Student: The target is the endoribonuclease YbeY from the Parcubacteria group: MDNKEFCTIKNETKGKLPSLPFVSIKEKILGKKYDLSIIFLKEKDQKKINRKYRGKNKSTNILSFPLEKLSGEITFDPQKVKKDAPLFKMRYREFLKLLFIHGCLHLKGFEHSSRMEKEEQKFMKMFS

The starting minibinder is: VPPRSAARVNGLTPVEQLLPLEDRLEALRAAGDPDPAAIRAVLRAERDLMERYAQRAYSWDDR

Co-folded model of the target and the binder:
Amino acid sequence: MDNKEFCTIKNETKGKLPSLPFVSIKEKILGKKYDLSIIFLKEKDQKKINRKYRGKNKSTNILSFPLEKLSGEITFDPQKVKKDAPLFKMRYREFLKLLFIHGCLHLKGFEHSSRMEKEEQKFMKMFS
Amino acid sequence: VPPRSAARVNGLTPVEQLLPLEDRLEALRAAGDPDPAAIRAVLRAERDLMERYAQRAYSWDDR
């Protein structure tokens, strides 16, 4: 049914993951053959990664890593996502969906722009 | 088995490879008897990993 070969999801936290259509969103934005790894991390581990790749000694809600033309990796700190969501007037599940779309668009090659924001809203509406 | 990214080693992504190295480094630095050769080896492994594959990470905070 689901083709999990090209979209892996791992939860390294003790909390439950929100029910989002990660595979469907990934396939719509990145294509079925893009090799995406999604990992939910504890705060301490996301902080270590953020420090090593971005030089910031703090956790962050999402990190997106373009690895190769057809492969990438996304890491989340779900507690940070939950904490940040009210700052954007969104519930946890809705903000996580926006962040995931945002990460996929970066992996597709978008840089921050009004065009990228328009694409974010398009996919948010598509997966509402 | 379909081809996977060359960035994966034994099925592990670069992040999955990095985190055990960070755990090892933390343990070495917390030890009461320093082992600078072991620390240098872990740091070299981290550098080689990061230089070979992902050069940049995107964040929501960069908006």

Tutor: Structures and binding changes alike are computed rather than measured, reflecting how a structure prediction model rates each variant's interface.

Student: What do Leu18→Met, Met50→Arg and Ser59→Ala do to the binder? Leu18, in its first helix, touches target Tyr53, and Met50, in its second, touches Lys52 and Tyr53. Loop residue Ser59 meets target Arg54 and hydrogen-bonds to Thr60.

Tutor: This mutant ranks higher and becomes the template for further changes. Met18 spreads across target Ile49, Lys52 and Tyr53, while Arg50 keeps the old contacts despite Lys52's like charge. Ala59 loses the hydrogen bond, and binder Asp61 trades Thr60 for a salt bridge to Arg54. Methionine's flexible reach may help, though no mutation is tested alone.

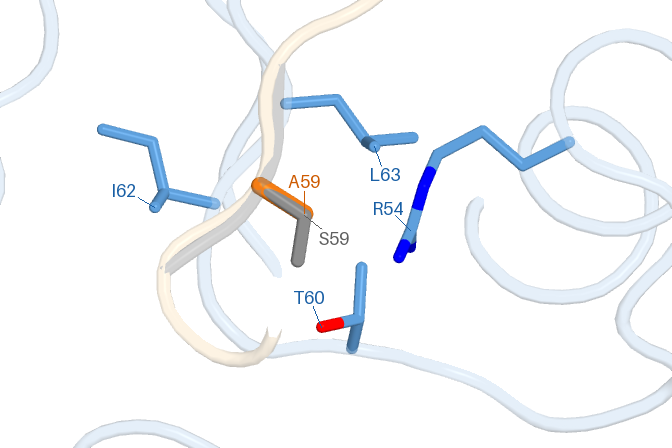
Ser59→Ala, with the old side chain gray, the new one orange, and target Arg54, Thr60, Ile62 and Leu63 blue. Throughout, dashed lines are the polar contacts of just the one model drawn; the description keeps to bonds found in a majority of the models.

Student: How about Glu26→Asp, Glu46→Asp and Arg56→Ile? These form salt bridges with target Lys48, Lys52 and Glu111, respectively.

Tutor: The calculation disfavors them. Both aspartates keep their bridges, but Ile56 cannot pair with Glu111, and binder Glu22 loses target Arg51. Weaker charge pairing is a plausible cause.

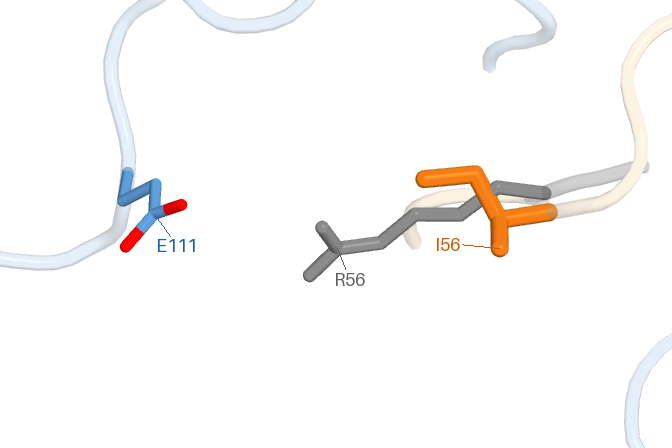
Arg56→Ile beside target Glu111.

Student: And Pro14→Tyr, Ala57→Phe and Asp61→His? Pro14 rests against target Leu67, Ala57 lies on Arg54 and Phe65, and Asp61 pairs with Arg54.

Tutor: That mutant ranks far lower. Both new aromatic rings reach target Tyr53, while binder Met18 loses it and Ile49, and His61 gives up the salt bridge. The rings may crowd a patch that Met18 already covers.

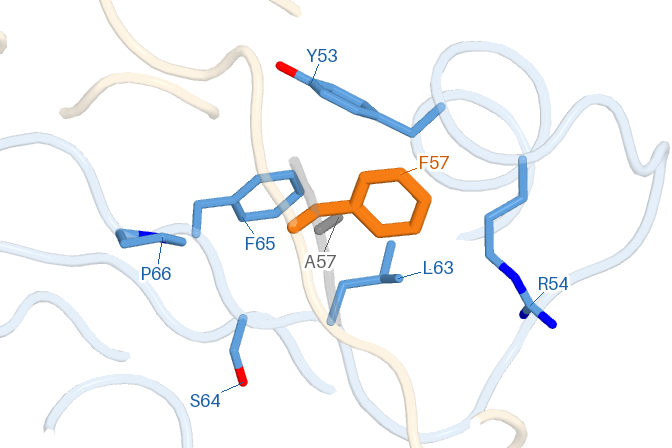
Ala57→Phe with target Tyr53, Arg54 and Phe65.

Student: What of Arg8→Leu, Glu26→Leu and Arg56→Ala? The original residues pair with target Asp35, Lys48 and Glu111.

Tutor: They are strongly disfavored. Those salt bridges vanish, the replacements make little contact, and binder Ser5 and Ala6 lose hydrogen bonds to target Ser71 and Glu68. Removing charged partners without adding packing probably explains the drop.

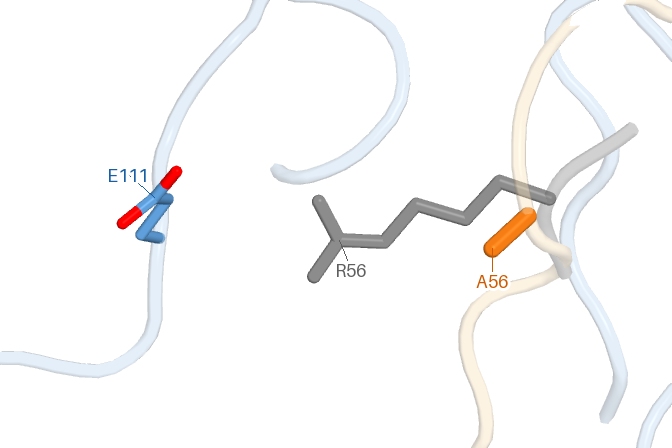
Arg56→Ala near target Glu111.

Student: Take Pro2→Phe, Leu43→Tyr and Trp60→Met. Pro2 has no lasting contact here, Leu43 grazes target Lys52, and Trp60 sits among Phe88, Phe95, Leu98, Leu99 and His102.

Tutor: The ranking falls a long way. Phe2 finds target Phe6 and Lys33, and Tyr43 stays peripheral, but Met60 loses both phenylalanines. Methionine is likely too slender for that largely hydrophobic pocket.

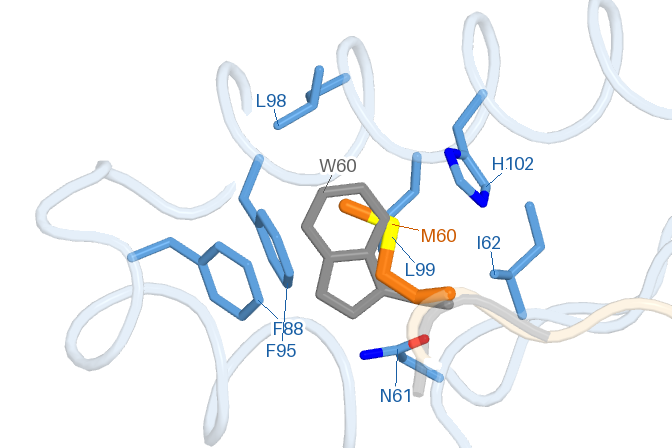
Trp60→Met among target Phe88, Phe95, Leu98, Leu99 and His102.

Student: What about Glu16→Asp, Asp23→Thr and Ala59→Gln? Glu16 pairs with target Lys10 and touches Ile39, Asp23 pairs with Lys48 near Asp45, and Ala59 touches Arg54.

Tutor: This one ranks lower. Gln59 adds hydrogen bonds to target Arg54 and Thr60, but the shorter Asp16 loses Ile39, Thr23 loses Lys48, and binder Ser5 and Ala6 release Glu68. The losses seem to outweigh the new bonds.

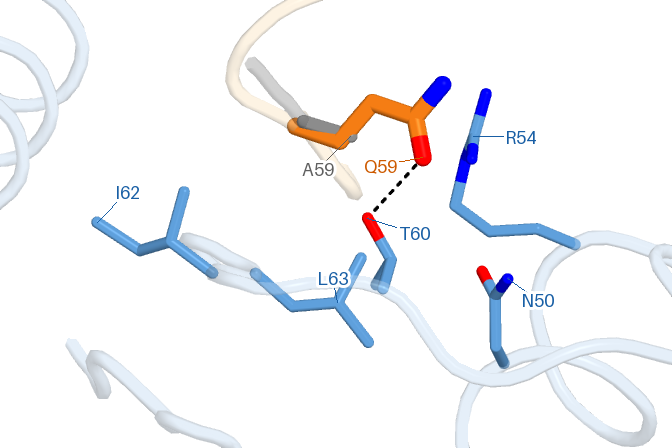
Ala59→Gln with target Arg54 and Thr60.

Student: Suppose we make Gly11→Ala, Met18→Lys and Trp60→Phe. Gly11 has no regular partner, Met18 covers target Ile49, Lys52 and Tyr53, and Trp60 occupies its pocket.

Tutor: The calculation heavily disfavors this, and the binder cannot be placed reliably, so its contacts are unknown. A smaller ring might underfill the pocket, and Lys18 might be repelled by target Lys52.

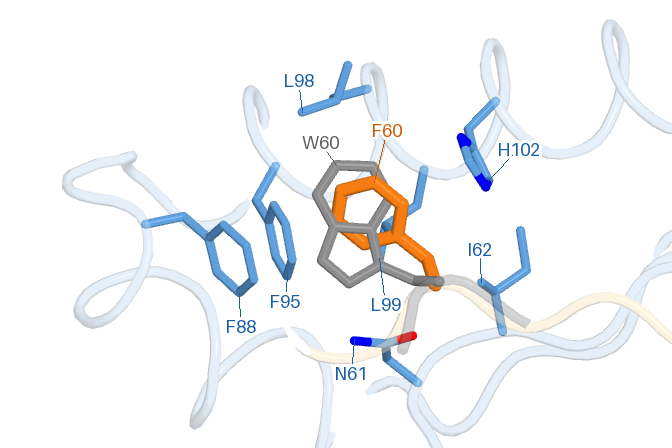
Trp60→Phe with target Phe88, Phe95 and His102.

Student: How do Pro3→Lys, Thr13→Arg and Pro14→Lys fare? Pro3 has no stable contact, Thr13 hydrogen-bonds to target Glu73, and Pro14 touches Leu67.

Tutor: They rank much lower. Lys3 finds nothing, Lys14 adds target Tyr53 and Glu73, and Arg13 trades its hydrogen bond for a bridge to Asp35. Binder Ser5 and Ala6 let go of Glu68, so the long side chains may unsettle the N-terminal loop.

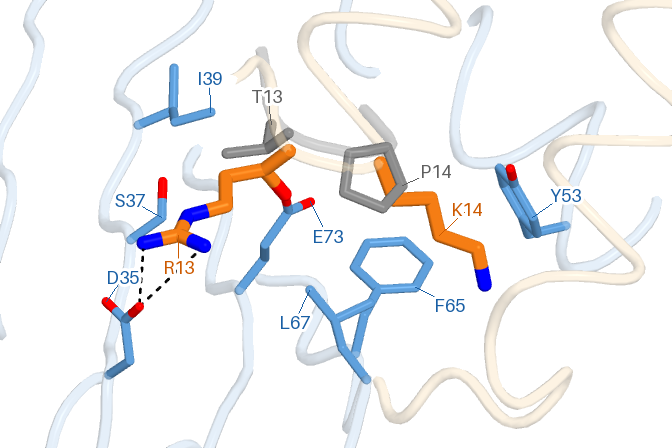
Pro14→Lys and Thr13→Arg with target Asp35, Tyr53, Leu67 and Glu73.

Student: Consider Pro20→Glu, Ala54→Gly and Tyr58→Lys. Pro20 has no consistent contact, and Ala54 brushes target Tyr53, Phe65 and Leu67. Tyr58 touches Pro66 and His106, hydrogen-bonds to Glu111, and bonds backbone to backbone with Ser64.

Tutor: The calculation favors this mutant, making it the new template. Lys58 keeps target Ser64 and His106 and forms a salt bridge with Glu111, which binder Arg56 no longer pairs with. Glu20 and Gly54 offer little direct contact, and binder Arg8 and Glu26 lose their bridges. The lysine's charge may be responsible, but so could subtler changes in the helix or loop.

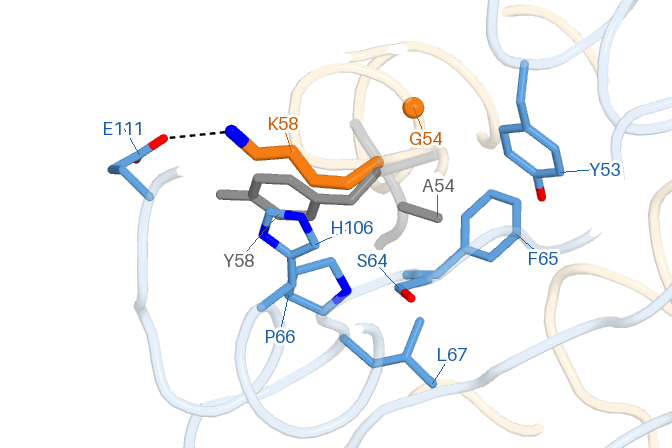
Tyr58→Lys and Ala54→Gly with target Tyr53, Ser64, His106 and Glu111.

Student: From there, what about Arg4→His, Arg50→Gln and Arg56→Ser? Arg4 hydrogen-bonds to target Glu5 and Thr8 and pairs with Asp35. Arg50 touches Tyr53, and Arg56 now touches Pro66.

Tutor: The result ranks below the template. Gln50 gains a hydrogen bond to target Lys52's backbone and Ser56 keeps Pro66, but His4 only skims Glu5 and Asp35. Histidine probably lacks the reach and charge for that polar network.

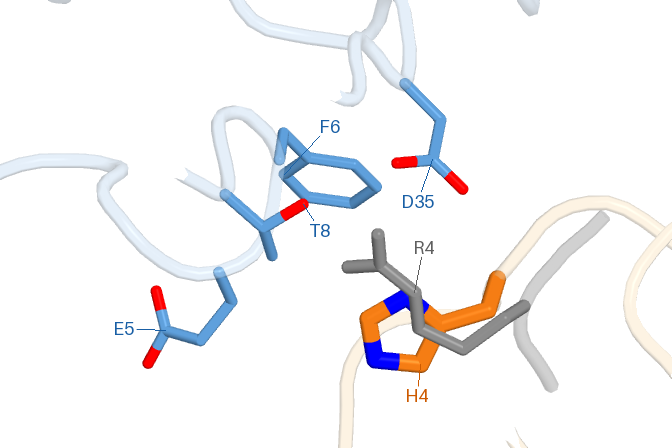
Arg4→His with target Glu5, Thr8 and Asp35.

Student: And Arg4→Ile, Val15→Lys and Arg56→Met? Besides those arginines' contacts, Val15 nestles against target Ile49, Phe65, Glu73 and Thr75, with a backbone bond to Glu73.

Tutor: These are disfavored by a wide margin. Ile4 loses the polar network, while Met56 keeps target Pro66. Lys15 adds a bridge to Glu73, yet putting a charge beside Ile49 and Phe65 may cost more than it earns.

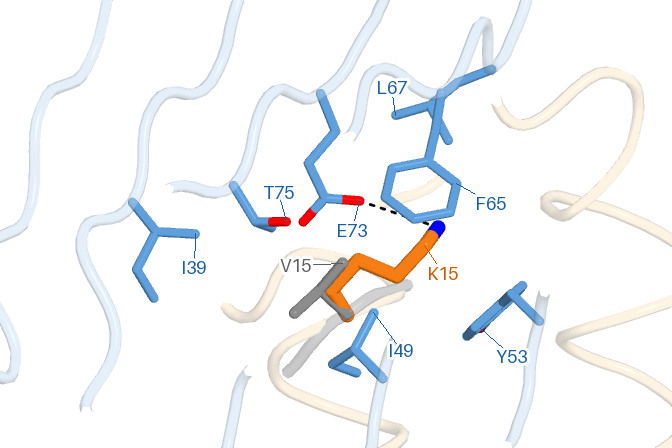
Val15→Lys among target Ile49, Phe65, Glu73 and Thr75.

Student: What happens with Ser5→Leu, Thr13→Val and Glu16→Phe? Ser5 hydrogen-bonds to target Asp35, Glu68 and Ser71, Thr13 bonds to Glu73, and Glu16 pairs with Lys10 beside Ile39.

Tutor: The mutant ranks far lower. Leu5 disengages, while Val13 and Phe16 still touch the target but lose their polar bonds. These charged and polar partners appear to need hydroxyls and a carboxylate, which hydrocarbon cannot replace.

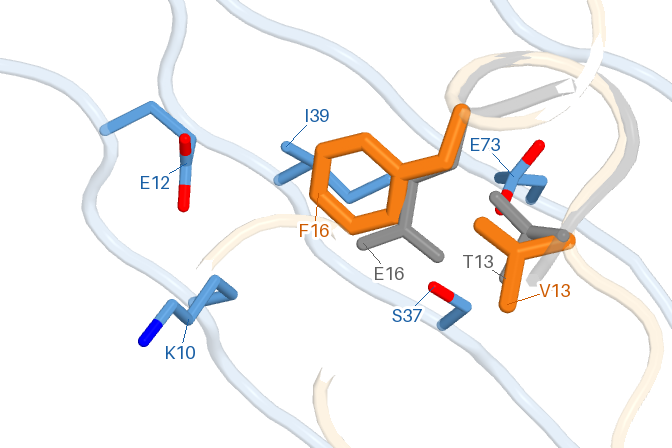
Glu16→Phe and Thr13→Val with target Lys10, Ile39 and Glu73.

Student: How about Ser5→Ile, Arg8→Tyr and Lys58→Leu? Ser5 makes those same bonds, Arg8 lies near the like-charged target Lys10, and Lys58 holds Ser64, His106 and Glu111.

Tutor: They are disfavored. Ile5 touches target Asp35 without hydrogen bonding, Tyr8 makes only glancing contact, and Leu58 keeps Ser64 and His106 but loses Glu111. The missing polar bonds likely outweigh any relief of repulsion.

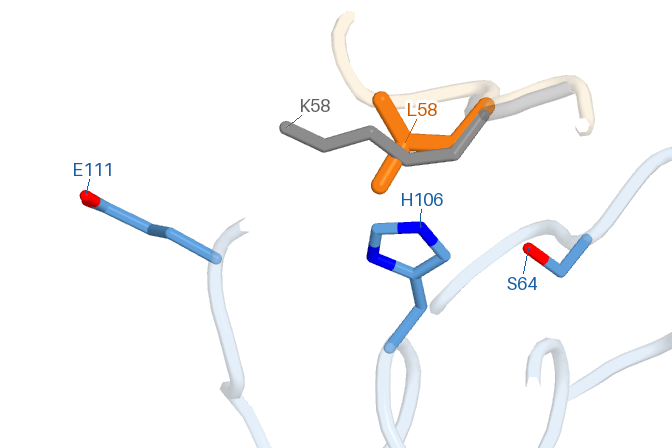
Lys58→Leu with target Ser64, His106 and Glu111.

Student: What if Met18→Leu and Gly54→Ala restore the starting residues, alongside Arg56→Tyr? Met18 spans target Ile49, Lys52 and Tyr53, Gly54 grazes Tyr53, and Arg56 touches Pro66.

Tutor: That ranks lower. Leu18 loses target Lys52, Ala54 leans on Tyr53, and Tyr56 keeps Pro66. Binder Pro14 and Leu49 lose Tyr53, suggesting a poorer fit around that ring, though the contacts don't single out a cause.

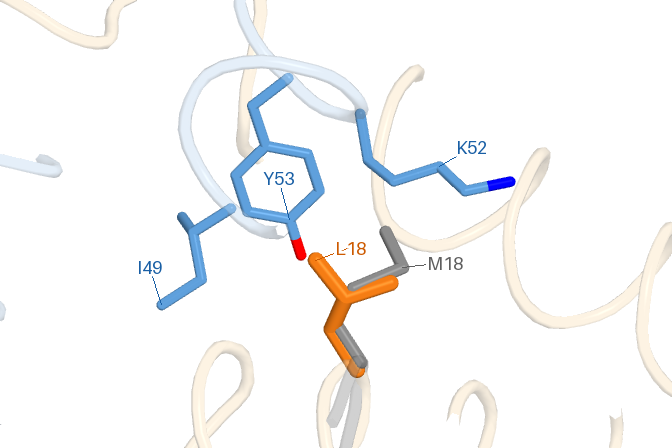
Met18→Leu with target Ile49, Lys52 and Tyr53.

Student: Take Thr13→Asn, Arg56→Leu and Trp60→Gln. The old residues meet target Glu73, Pro66 and the pocket around Phe88 and Phe95.

Tutor: The calculation strongly disfavors them and yields no dependable placement. A small polar amide seems ill suited to that pocket, consistent with the other tryptophan replacements.

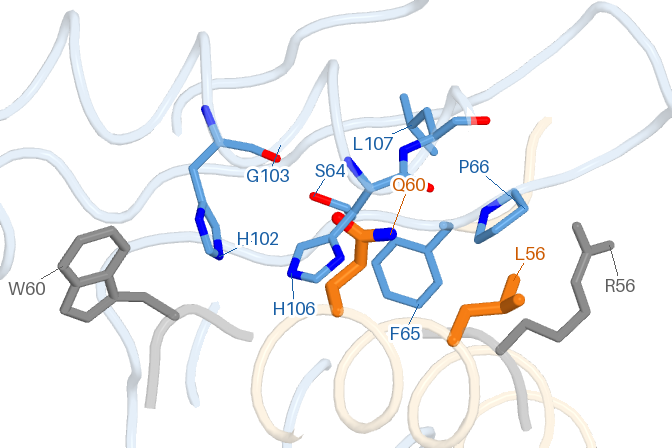
Trp60→Gln and Arg56→Leu, overlaid on the template's pose, with target Pro66, His102 and His106.

Student: And Pro14→Arg, Glu46→Gln and Arg63→Asp? Pro14 touches target Leu67 and makes a backbone bond with Tyr53, and Glu46 pairs with Lys52. Arg63 lies against His102 and His112 and pairs with Glu117 and Glu120.

Tutor: This ranks well below the template. Arg14 adds a backbone bond to target Glu73, but binder Ser5 and Ala6 lose Glu68. Gln46 loses its bridge, and Asp63 bonds to His102 and His106 while abandoning both glutamates. Reversing the charge near those acids is probably costly.

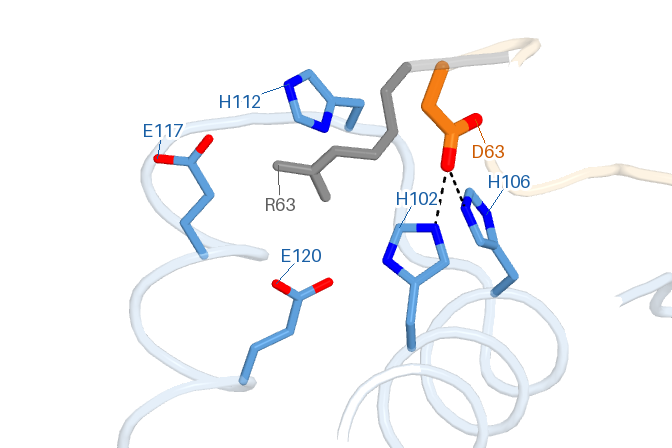
Arg63→Asp with target His102, His106, Glu117 and Glu120.

Student: What about Leu19→Ala, Ala57→Leu and Arg63→Leu? Leu19 sits against target Leu41, Asp45, Lys48 and Ile49, Ala57 against Arg54 and Phe65, and Arg63 by the histidines and glutamates.

Tutor: The ranking drops sharply, and where the binder sits is uncertain. Ala19 may leave a cavity, Leu57 may crowd its site, and Leu63 cannot form salt bridges.

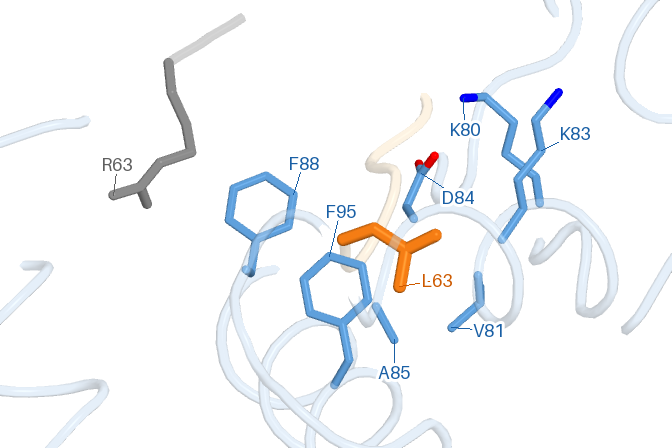
Arg63→Leu, overlaid on the template's pose, with target Lys80, Asp84, Phe88 and Phe95.

Student: Which design is best overall?

Tutor: The template carrying Leu18→Met, Pro20→Glu, Met50→Arg, Ala54→Gly, Tyr58→Lys and Ser59→Ala. It ranks far above the start, with a confidently predicted interface: VPPRSAARVNGLTPVEQMLELEDRLEALRAAGDPDPAAIRAVLRAERDLRERYGQRAKAWDDR

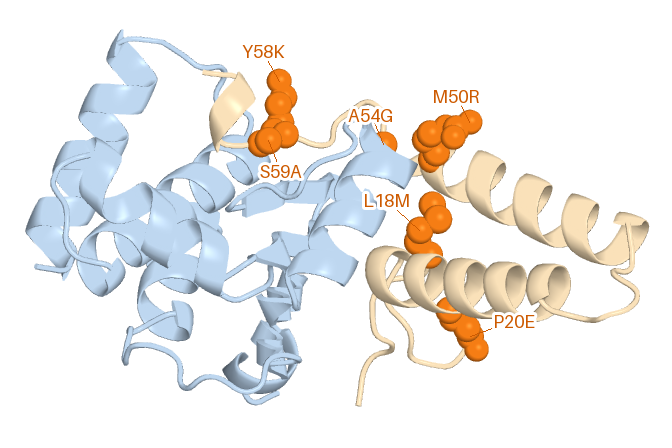
The whole final complex, with the target pale blue, the binder pale orange, and side chains that differ from the start as orange spheres.

Student: So what does this target want from a binder?

Tutor: The mutations come in groups, so each position's role is an inference. The predictions favor a large aromatic, binder Trp60, in the pocket lined by target Phe88, Phe95 and Leu98. They also favor hydrophobic Val15, Met18 and Leu19 around target Ile49, with compact Pro14 and Ala57 nearby.

Around these, they favor matched charges: binder Arg4 for target Asp35, Lys58 for Glu111, Arg63 for Glu117 and Glu120, Glu16 for Lys10, and Glu22 and Glu46 for Lys52. The small hydroxyl side chains of binder Ser5 and Thr13 suit target Glu68 and Glu73.

They disfavor shrinking Trp60, enlarging positions 14 or 57, putting lysine at 15 or 18, and trading the polar anchors for hydrocarbon. Every mutant replacing Arg56 also ranks lower, even where its contacts don't explain why.